A lysine on a strand of the target sits between two acidic side chains of the starting antibody, forming salt bridges with both. The target is a FeoA-like domain-containing ferrous iron transporter protein from Bacillota, and the binder is an antibody Fv. All structures and binding effects here are computed rather than measured, and they may be mistaken.

Target sequence: MEQTIKLSQGRIGNTYTVQKMELPINIEKRLEALGMTHGTSVLILNSKSRGVLIVKVRGTRFALGRNITENIQVGGTA

Starting design: VH: QVQLVQSGAEVKKPGASVKVSCKASGYTFTSHDIHWVRQAPGQGLEWMGWIEPKNEVTNYAQKVQGRVTMTADTSTSTAYMDLRSLRSDDTAVYYCARWVEGIGLDVWGQGTTVTVSS VL: DIVMTQTPLSLSVTPGQPASISCKSSQSVVDYDGVSLLYWYLQKPGQPPQLLIYEASKRFSGVPDRFSGSGSGTDFTLKISRVEAEDVGIYYCMQEGDVSYTFGQGTKVEIK

In silico complex, binder last:
Amino acid sequence: MEQTIKLSQGRIGNTYTVQKMELPINIEKRLEALGMTHGTSVLILNSKSRGVLIVKVRGTRFALGRNITENIQVGGTA
Amino acid sequence: QVQLVQSGAEVKKPGASVKVSCKASGYTFTSHDIHWVRQAPGQGLEWMGWIEPKNEVTNYAQKVQGRVTMTADTSTSTAYMDLRSLRSDDTAVYYCARWVEGIGLDVWGQGTTVTVSS
Amino acid sequence: DIVMTQTPLSLSVTPGQPASISCKSSQSVVDYDGVSLLYWYLQKPGQPPQLLIYEASKRFSGVPDRFSGSGSGTDFTLKISRVEAEDVGIYYCMQEGDVSYTFGQGTKVEIK
């Protein structure tokens, strides 16, 4: 029994672990190229309006729209 | 008052690069994104991308992806747009504009004319 | 890739008469909270663009009340109830996507 939330629900300053992505294959391939796969840590650096998150994954910083962050399940923070 | 002041006109040959500057004043530079928008002669506005100066995170329009780099220098409150491998169809006026969450692009720079000719 | 289509592309208006500009998007521009992420800008001759309308219908500070925006989903309209000489220019709609933005092709408004 694990605590999972959508990445879109994450809080600034917290690190989450990617559990599951339910996205179109072309989007999953782009995220994989950025280092975002099952078990990867995602740090939330900022939250913009409309559910856009600024994240850090494996040292790379990028933005994820809400249509993406709503479809990524993540595990809890430490 | 809030103001964005851009660098002067540029004339370039195909294959060269151009770097346009956008100096902000009158507000906290790191609090708002800077967008870049261009306009070819006699044409409409074309969104190129944005930068969040605080984290230096960018997102670029697909058409210019791979040829553009947007940066920000928080110590001088200046945003930069570097466009490489210039083509004649990159001839345009390039604008920077400030994005205010919940409002839009409320302040625009005066524009920088970039001419690419052989 | 969202496409924003404006009609007409050009219109001539007798001073004091109304003008109406349509903007249609290829996809809904409504966010998760039901807010229309649709903007209108005016570019007067020789000037950078200026913001007129945000959230489809809200006037930006200092914009005269003769400008009004309406619409929802994919169909939006900008109306000028009584066109004045200072309203001459090119009007653009713009959508705010998750991380990207798209302008319409513009509508030139002239006084005849």

Binder residues are marked HC (heavy chain) or LC (light chain), and unmarked residues belong to the target. Numbering is sequential along each chain and follows no antibody scheme. Each mutant is made from, and compared with, the baseline, meaning the best design so far.

Q: LC Tyr32, in CDR-L1, rests against the target's helix residues Arg66 and Glu70. True or false: changing LC tyrosine 32 to phenylalanine costs some binding.

A: False; predicted binding is about the same, and the baseline stays. The ring keeps its contact with Arg66 but lets go of Glu70, which suggests that the hydroxyl adds little.

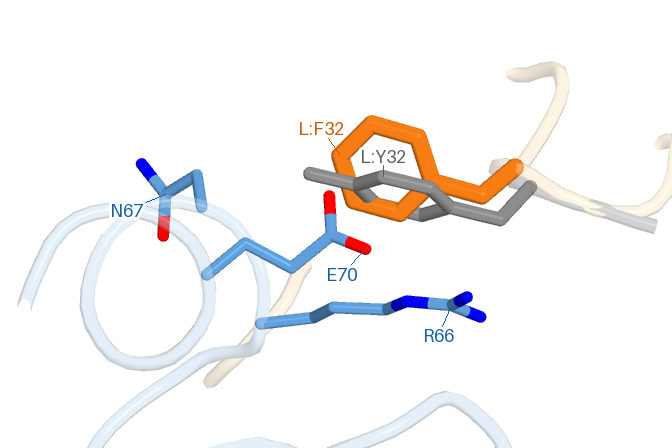
LC tyrosine 32 to phenylalanine, with the old side chain gray, the new one orange, and target Arg66, Asn67 and Glu70 blue. The close-ups each come from a single predicted structure, whose polar contacts are dashed; the text follows the consensus of the predictions, so the two can differ.

Q: HC Val57, in CDR-H2, nestles against the strand residues Ile54, Arg61, Phe62 and Ala63. Should I worry about changing HC valine 57 to threonine?

A: Yes, binding is predicted to worsen sharply, and no reliable bound structure emerges. Threonine has nearly valine's shape, so the likely cost is putting a hydroxyl against a largely nonpolar patch.

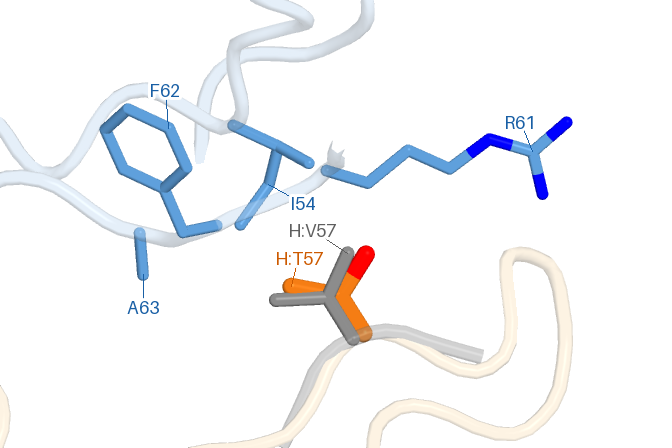
HC valine 57 to threonine, beside target Ile54, Arg61, Phe62 and Ala63.

Q: HC Glu101, in CDR-H3, forms a salt bridge with Lys48 and a hydrogen bond with Ser49, while LC Glu96, in CDR-L3, grazes Arg50. Does HC glutamate 101 to threonine, with LC glutamate 96 to tyrosine, make a stronger binder?

A: No, it is predicted to be far weaker, with no dependable placement on the target. Removing two acids facing a basic surface may be responsible, but their effects cannot be separated.

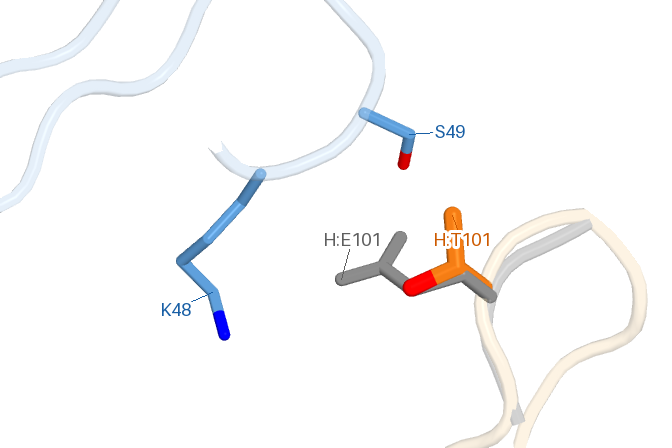
HC glutamate 101 to threonine, overlaid on the baseline pose near target Lys48 and Ser49.

Q: HC Asn55 lies against Leu45 and Ile54, and LC Asp98 against Gly65. Would HC asparagine 55 to aspartate, with LC aspartate 98 to arginine, be worth keeping?

A: No, computed binding declines steeply and the complex becomes uncertain. A charge beside nonpolar side chains could be costly, as could an arginine near Arg66.

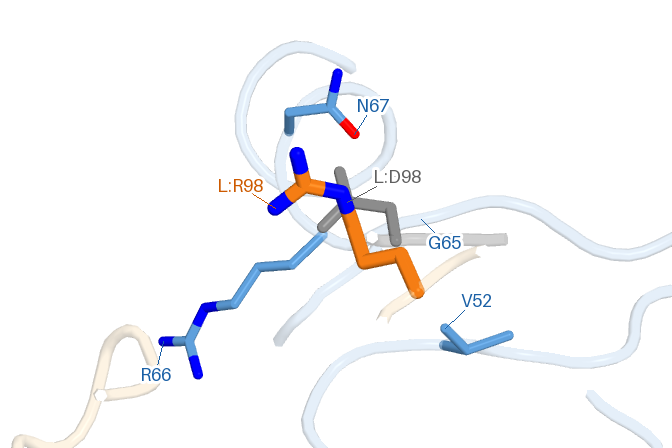
LC aspartate 98 to arginine, with target Val52, Gly65, Arg66 and Asn67.

Q: HC Asn55 touches Leu45 and Ile54, and LC Tyr32 touches Arg66 and Glu70. True or false: HC asparagine 55 to valine, with LC tyrosine 32 to aspartate, costs binding.

A: True, the predicted loss is large, and no convincing complex forms. The aspartate may repel Glu70, or the branched valine may fit the CDR-H2 loop poorly.

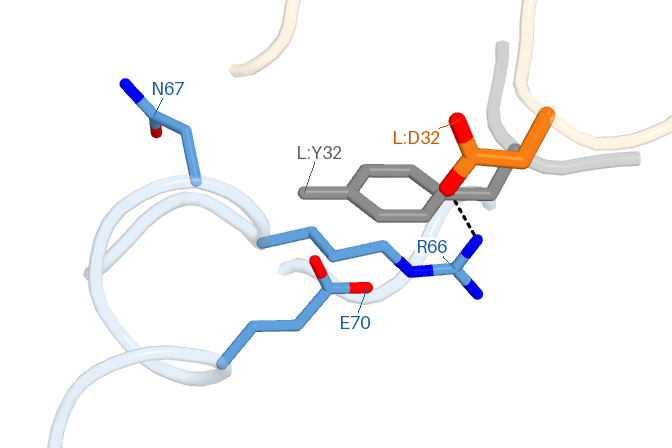
LC tyrosine 32 to aspartate, facing target Arg66, Asn67 and Glu70.

Q: HC Asp33, in CDR-H1, makes a salt bridge with Lys48, while LC Val99 brushes Val52, Ala63 and Gly65. Is HC aspartate 33 to glutamine, with LC valine 99 to asparagine, cause for concern?

A: Yes, binding is expected to be much worse, and the binder's position is unresolved. The longer glutamine may fit badly beside Lys48, or asparagine may be too polar for its surroundings.

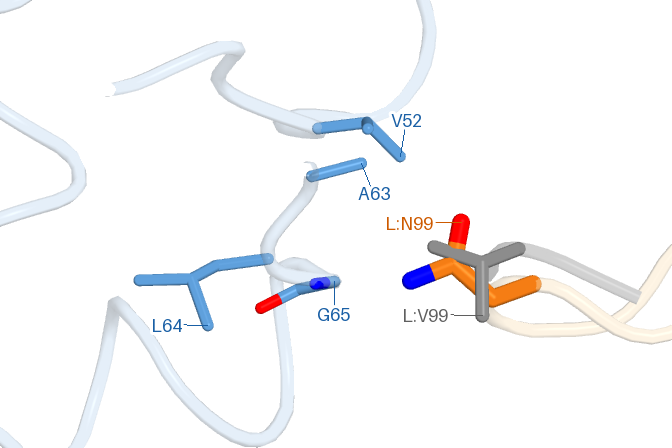
LC valine 99 to asparagine, overlaid on the baseline pose by target Val52, Ala63, Leu64 and Gly65.

Q: HC Asp33 pairs with Lys48, and LC Asp98 meets Gly65. Is binding stronger with HC aspartate 33 to asparagine and LC aspartate 98 to serine?

A: No, modelled binding is far weaker, with no trustworthy structure to inspect. Shedding two negative charges together may reduce attraction to this basic site, though that does not show either acid to be essential.

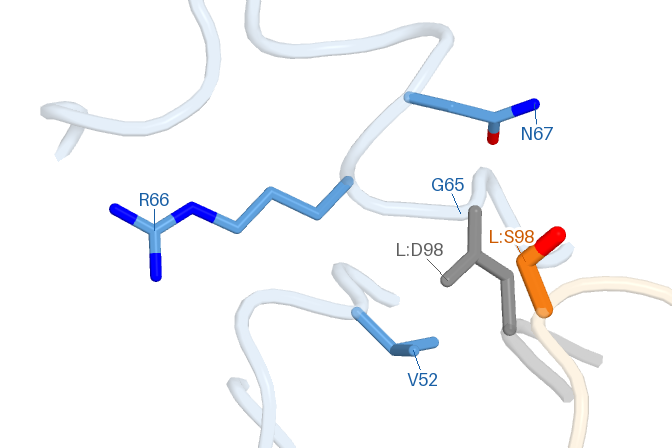
LC aspartate 98 to serine, overlaid on the baseline pose near target Val52, Gly65, Arg66 and Asn67.

Q: LC Tyr32 contacts Arg66 and Glu70, and LC Glu96 just reaches Arg50. Would LC tyrosine 32 to phenylalanine, with LC glutamate 96 to arginine, be worth adopting?

A: No, predicted binding falls heavily and no clear pose results. The phenylalanine is harmless alone, so suspicion falls on the charge reversal, which probably sets the new arginine against the target's positive charges.

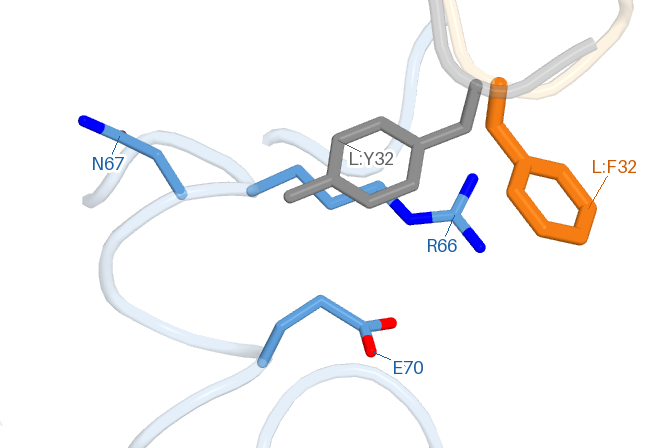
LC tyrosine 32 to phenylalanine, overlaid on the baseline pose beside target Arg66, Asn67 and Glu70.

Q: HC Glu52 hydrogen-bonds to Asn46, and LC Glu96 skims Arg50. True or false: HC glutamate 52 to asparagine, with LC glutamate 96 to aspartate, sacrifices binding.

A: True, much of the computed binding is lost, and the bound arrangement is uncertain. Both side chains shorten, so reach may matter even where charge is preserved.

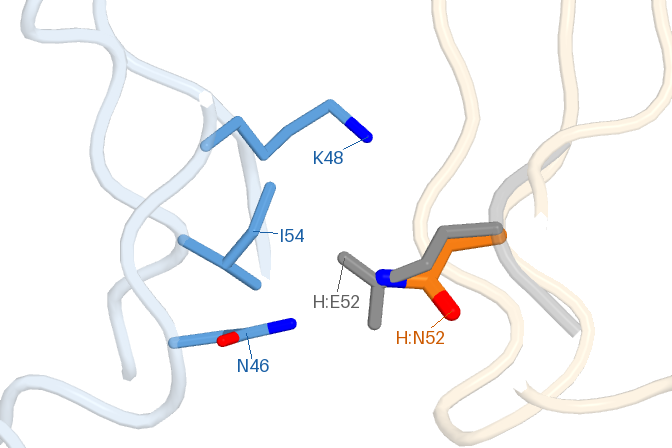
HC glutamate 52 to asparagine, overlaid on the baseline pose with target Asn46, Lys48 and Ile54.

Q: HC Asn55 sits on Leu45 and Ile54. Should I worry about HC asparagine 55 to tyrosine?

A: No, predicted binding hardly moves, and the starting design remains the baseline. The tyrosine leans on Leu45 and Arg61, with a backbone hydrogen bond to the latter, and LC Asp98 gains a bond to the Arg66 backbone. These gains may be offset as HC Glu52 loses its bond to Asn46 and HC Glu101 its packing against Ser49.

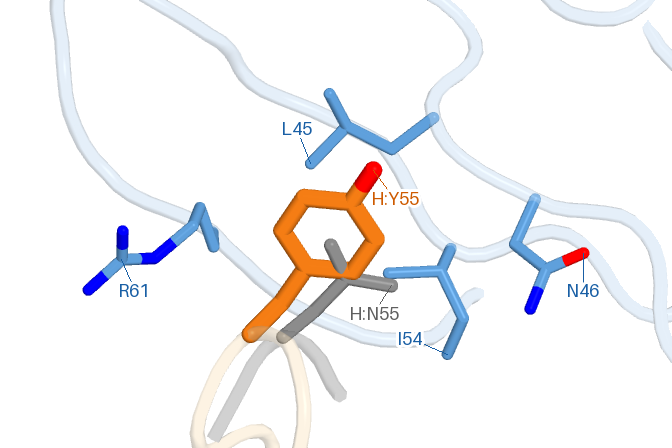
HC asparagine 55 to tyrosine, among target Leu45, Asn46, Ile54 and Arg61.

Q: The ring of LC Tyr32 lies against Arg66 and Glu70. Does LC tyrosine 32 to serine give a stronger binder?

A: Yes, it is predicted to be stronger and becomes the baseline. Serine only grazes those residues, and HC Glu101 packs less against Ser49, but LC Asp98 gains a hydrogen bond to the Arg66 backbone. A small neutral side chain may let the light chain settle better, although the same bond brings no net gain in the previous mutant.

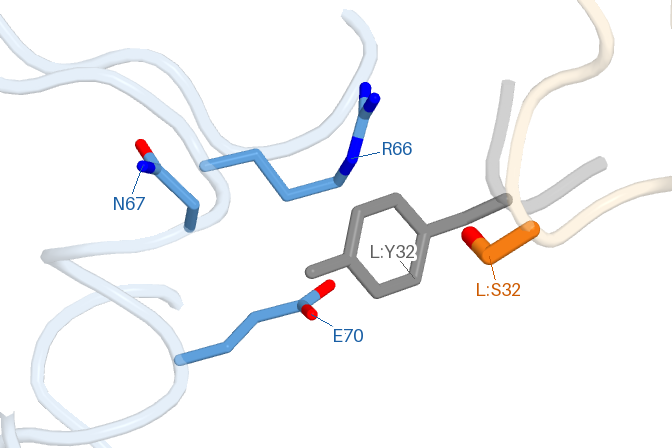
LC tyrosine 32 to serine, next to target Arg66, Asn67 and Glu70.

Q: HC Glu52 bonds to Asn46, while HC Ile103 has no lasting target contact. Would HC glutamate 52 to asparagine, with HC isoleucine 103 to aspartate, be worth keeping?

A: No, expected binding drops greatly, leaving no credible complex. Both mutants with HC Asn52 fare badly, hinting that the glutamate matters, but neither tests it alone.

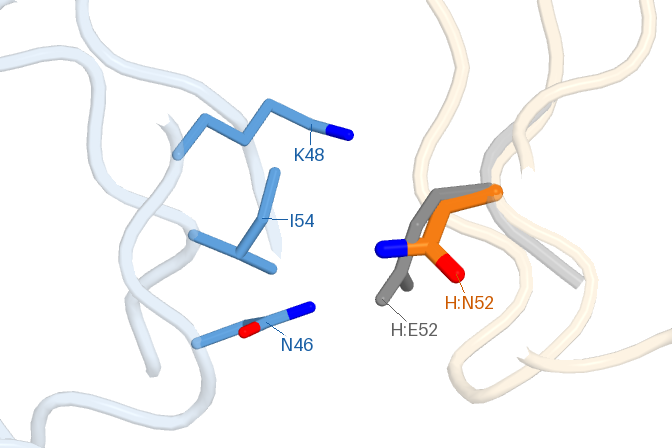
HC glutamate 52 to asparagine, laid onto the baseline pose near target Asn46, Lys48 and Ile54.

Q: Neither HC Pro53 nor LC Gly97 touches the target consistently. True or false: HC proline 53 to isoleucine, with LC glycine 97 to leucine, costs binding.

A: False; predicted binding improves, and both mutations join the baseline. LC Leu97 makes a backbone hydrogen bond to Arg66, while HC Ile53 still has no steady contact. HC Asp33 now packs against Lys48, HC His35 hydrogen-bonds to it, and HC Glu52 presses on Asn46. HC Glu101 loses its bond to Ser49, and Arg50 loses its packing with LC Leu37 and a salt bridge with LC Glu96. Replacing proline and glycine alters backbone freedom, so the loops may be reseating, with either mutation responsible.

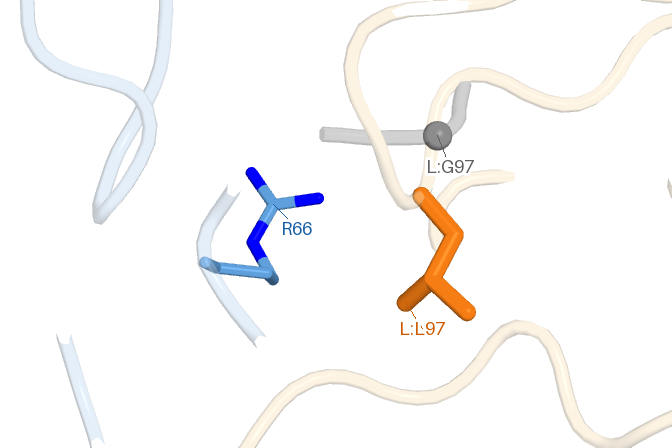
LC glycine 97 to leucine beside target Arg66, with the unmutated binder laid onto the mutant's pose.

Q: HC Glu101 now bonds to Ser47 and lies against Lys48 and Ser49. LC Glu96 bonds to Ser49 and holds Arg66 by a salt bridge and a backbone hydrogen bond. Should I worry about HC glutamate 101 to histidine, with LC glutamate 96 to serine?

A: Yes, binding is predicted to worsen greatly. The histidine scarcely reaches Lys48, and the serine only brushes Ser49. HC Glu52 gains a salt bridge to Lys48, but that lysine loses its packing with HC Asp33 and its bond to HC His35. The replacements probably lack the charge and reach to sustain this network.

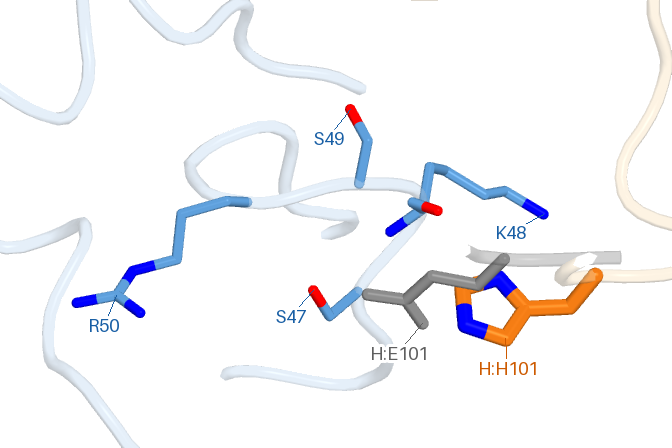
HC glutamate 101 to histidine, with target Ser47, Lys48, Ser49 and Arg50.

Q: LC Val35, in CDR-L1, lightly touches the loop residue Arg50. Does LC valine 35 to aspartate strengthen binding?

A: No, modelled binding is weaker. The aspartate makes only glancing contact with Arg50, while LC Asp31 loses its salt bridge to that arginine and HC Trp99 its bond to the Lys48 backbone. Another acid may unsettle an already acidic loop.

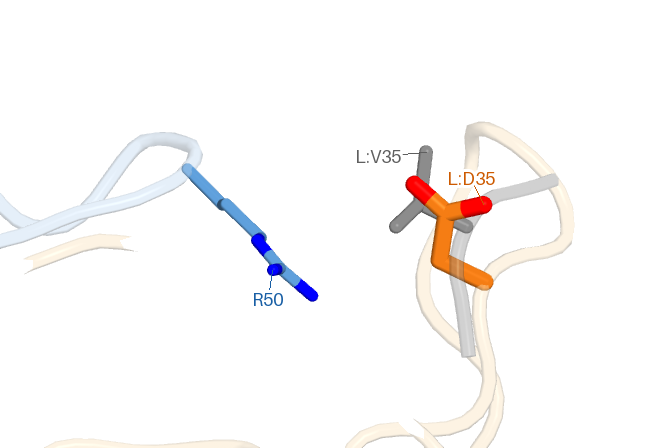
LC valine 35 to aspartate, near target Arg50.

Q: HC Trp99 hydrogen-bonds to the Lys48 backbone, and LC Glu96 engages Ser49 and Arg66. Would HC tryptophan 99 to tyrosine, with LC glutamate 96 to arginine, be worth adopting?

A: No, computed binding declines severely. The tyrosine finds no stable contact, the arginine merely skirts Lys48 and Ser49, and HC His35 loses its bond to Lys48. Charge repulsion again seems likely, although losing the tryptophan may contribute.

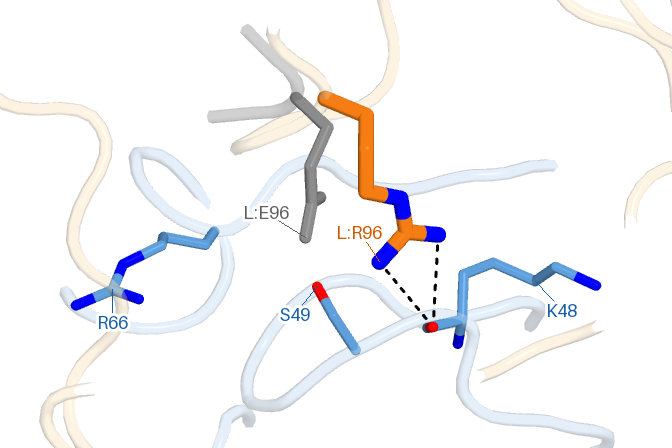
LC glutamate 96 to arginine, among target Lys48, Ser49 and Arg66.

Q: HC Asp33 packs against Lys48 and forms a salt bridge with it, while LC Leu37 hardly meets Arg66. True or false: HC aspartate 33 to serine, with LC leucine 37 to tyrosine, costs binding.

A: False; predicted binding rises, and both mutations enter the baseline. The serine stays against Lys48 without the salt bridge, and the tyrosine lies along Arg66 and hydrogen-bonds to it. Lys48 gains packing from HC Trp99 and a bond from LC Tyr101, while losing packing from HC Glu101. LC Ser32 also gives up a bond to Glu70. Serine may make room around the lysine while tyrosine secures the arginine, but neither is tested alone.

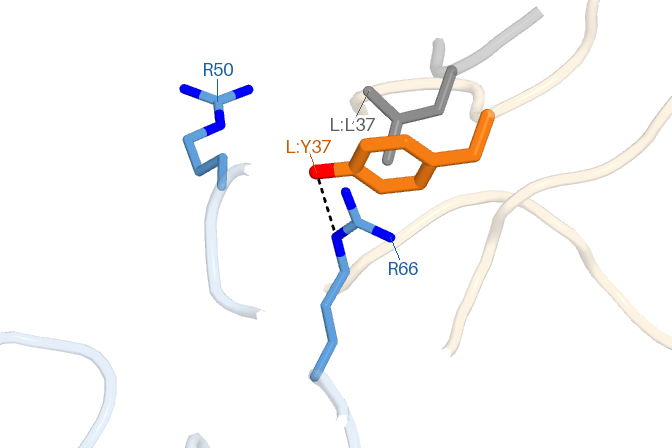
LC leucine 37 to tyrosine, with target Arg50 and Arg66.

Q: HC Asn55 still rests on Leu45 and Ile54. Need I worry about HC asparagine 55 to leucine?

A: Yes, binding is predicted to be far worse, so the baseline stands. Leucine touches the same residues, and local contacts do not explain the drop. Elsewhere, Lys48 loses its packing with HC Ser33 and its backbone bond to HC Trp99, and HC Val57 leaves Ala63. Since tyrosine is tolerated in the starting design, this position may prefer an uncharged side chain with a polar group.

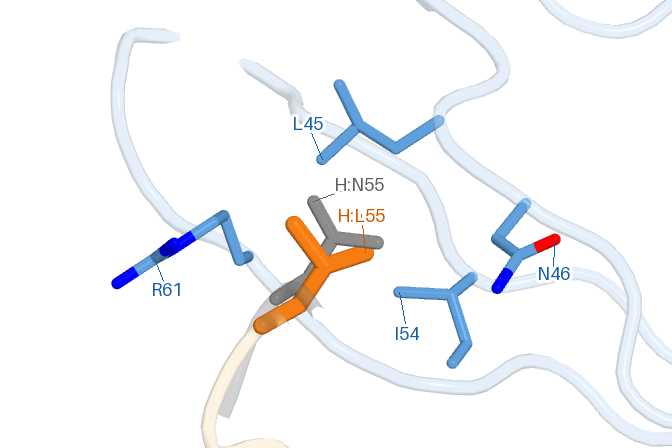
HC asparagine 55 to leucine, beside target Leu45, Asn46, Ile54 and Arg61.

The best design overall carries HC aspartate 33 to serine, HC proline 53 to isoleucine, LC tyrosine 32 to serine, LC leucine 37 to tyrosine and LC glycine 97 to leucine. Its predicted binding is far better than the starting design's, and its interface is modelled with confidence.

Final design: VH: QVQLVQSGAEVKKPGASVKVSCKASGYTFTSHSIHWVRQAPGQGLEWMGWIEIKNEVTNYAQKVQGRVTMTADTSTSTAYMDLRSLRSDDTAVYYCARWVEGIGLDVWGQGTTVTVSS VL: DIVMTQTPLSLSVTPGQPASISCKSSQSVVDSDGVSYLYWYLQKPGQPPQLLIYEASKRFSGVPDRFSGSGSGTDFTLKISRVEAEDVGIYYCMQELDVSYTFGQGTKVEIK

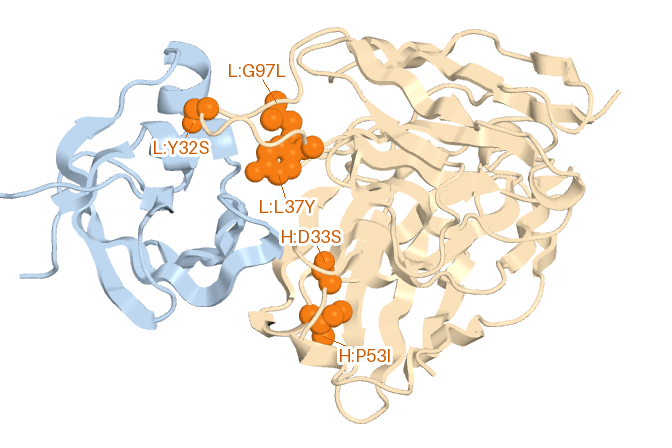
The whole final complex, with the target pale blue, the binder pale orange, and side chains that differ from the start as orange spheres.

The predictions favor a binder that surrounds both Lys48 and Arg66. The lysine is enclosed by small HC Ser33 and the rings of HC His35, HC Trp50, HC Trp99 and LC Tyr101, a setting in which it needs no salt bridge. The arginine is met by an acid at LC Glu96, a hydrogen-bonding aromatic at LC Tyr37, and backbone hydrogen bonds involving LC Leu97 and LC Asp98. Nearby, small neutral LC Ser32 is preferred to a ring.

Along the target's strands, the predictions favor nonpolar HC Val57 against Ile54, Phe62 and Ala63, and a neutral polar residue at HC position 55. They also favor keeping the long acids HC Glu52, which reaches Asn46, and HC Glu101, which reaches Ser47 and the Arg50 backbone, though that evidence comes from paired mutations.

The clearest choices to avoid are threonine at HC position 57, leucine at HC position 55, arginine at LC position 96 and aspartate at LC position 35. On this basic surface, an acid appears to help predicted binding only where it fits the surrounding contacts.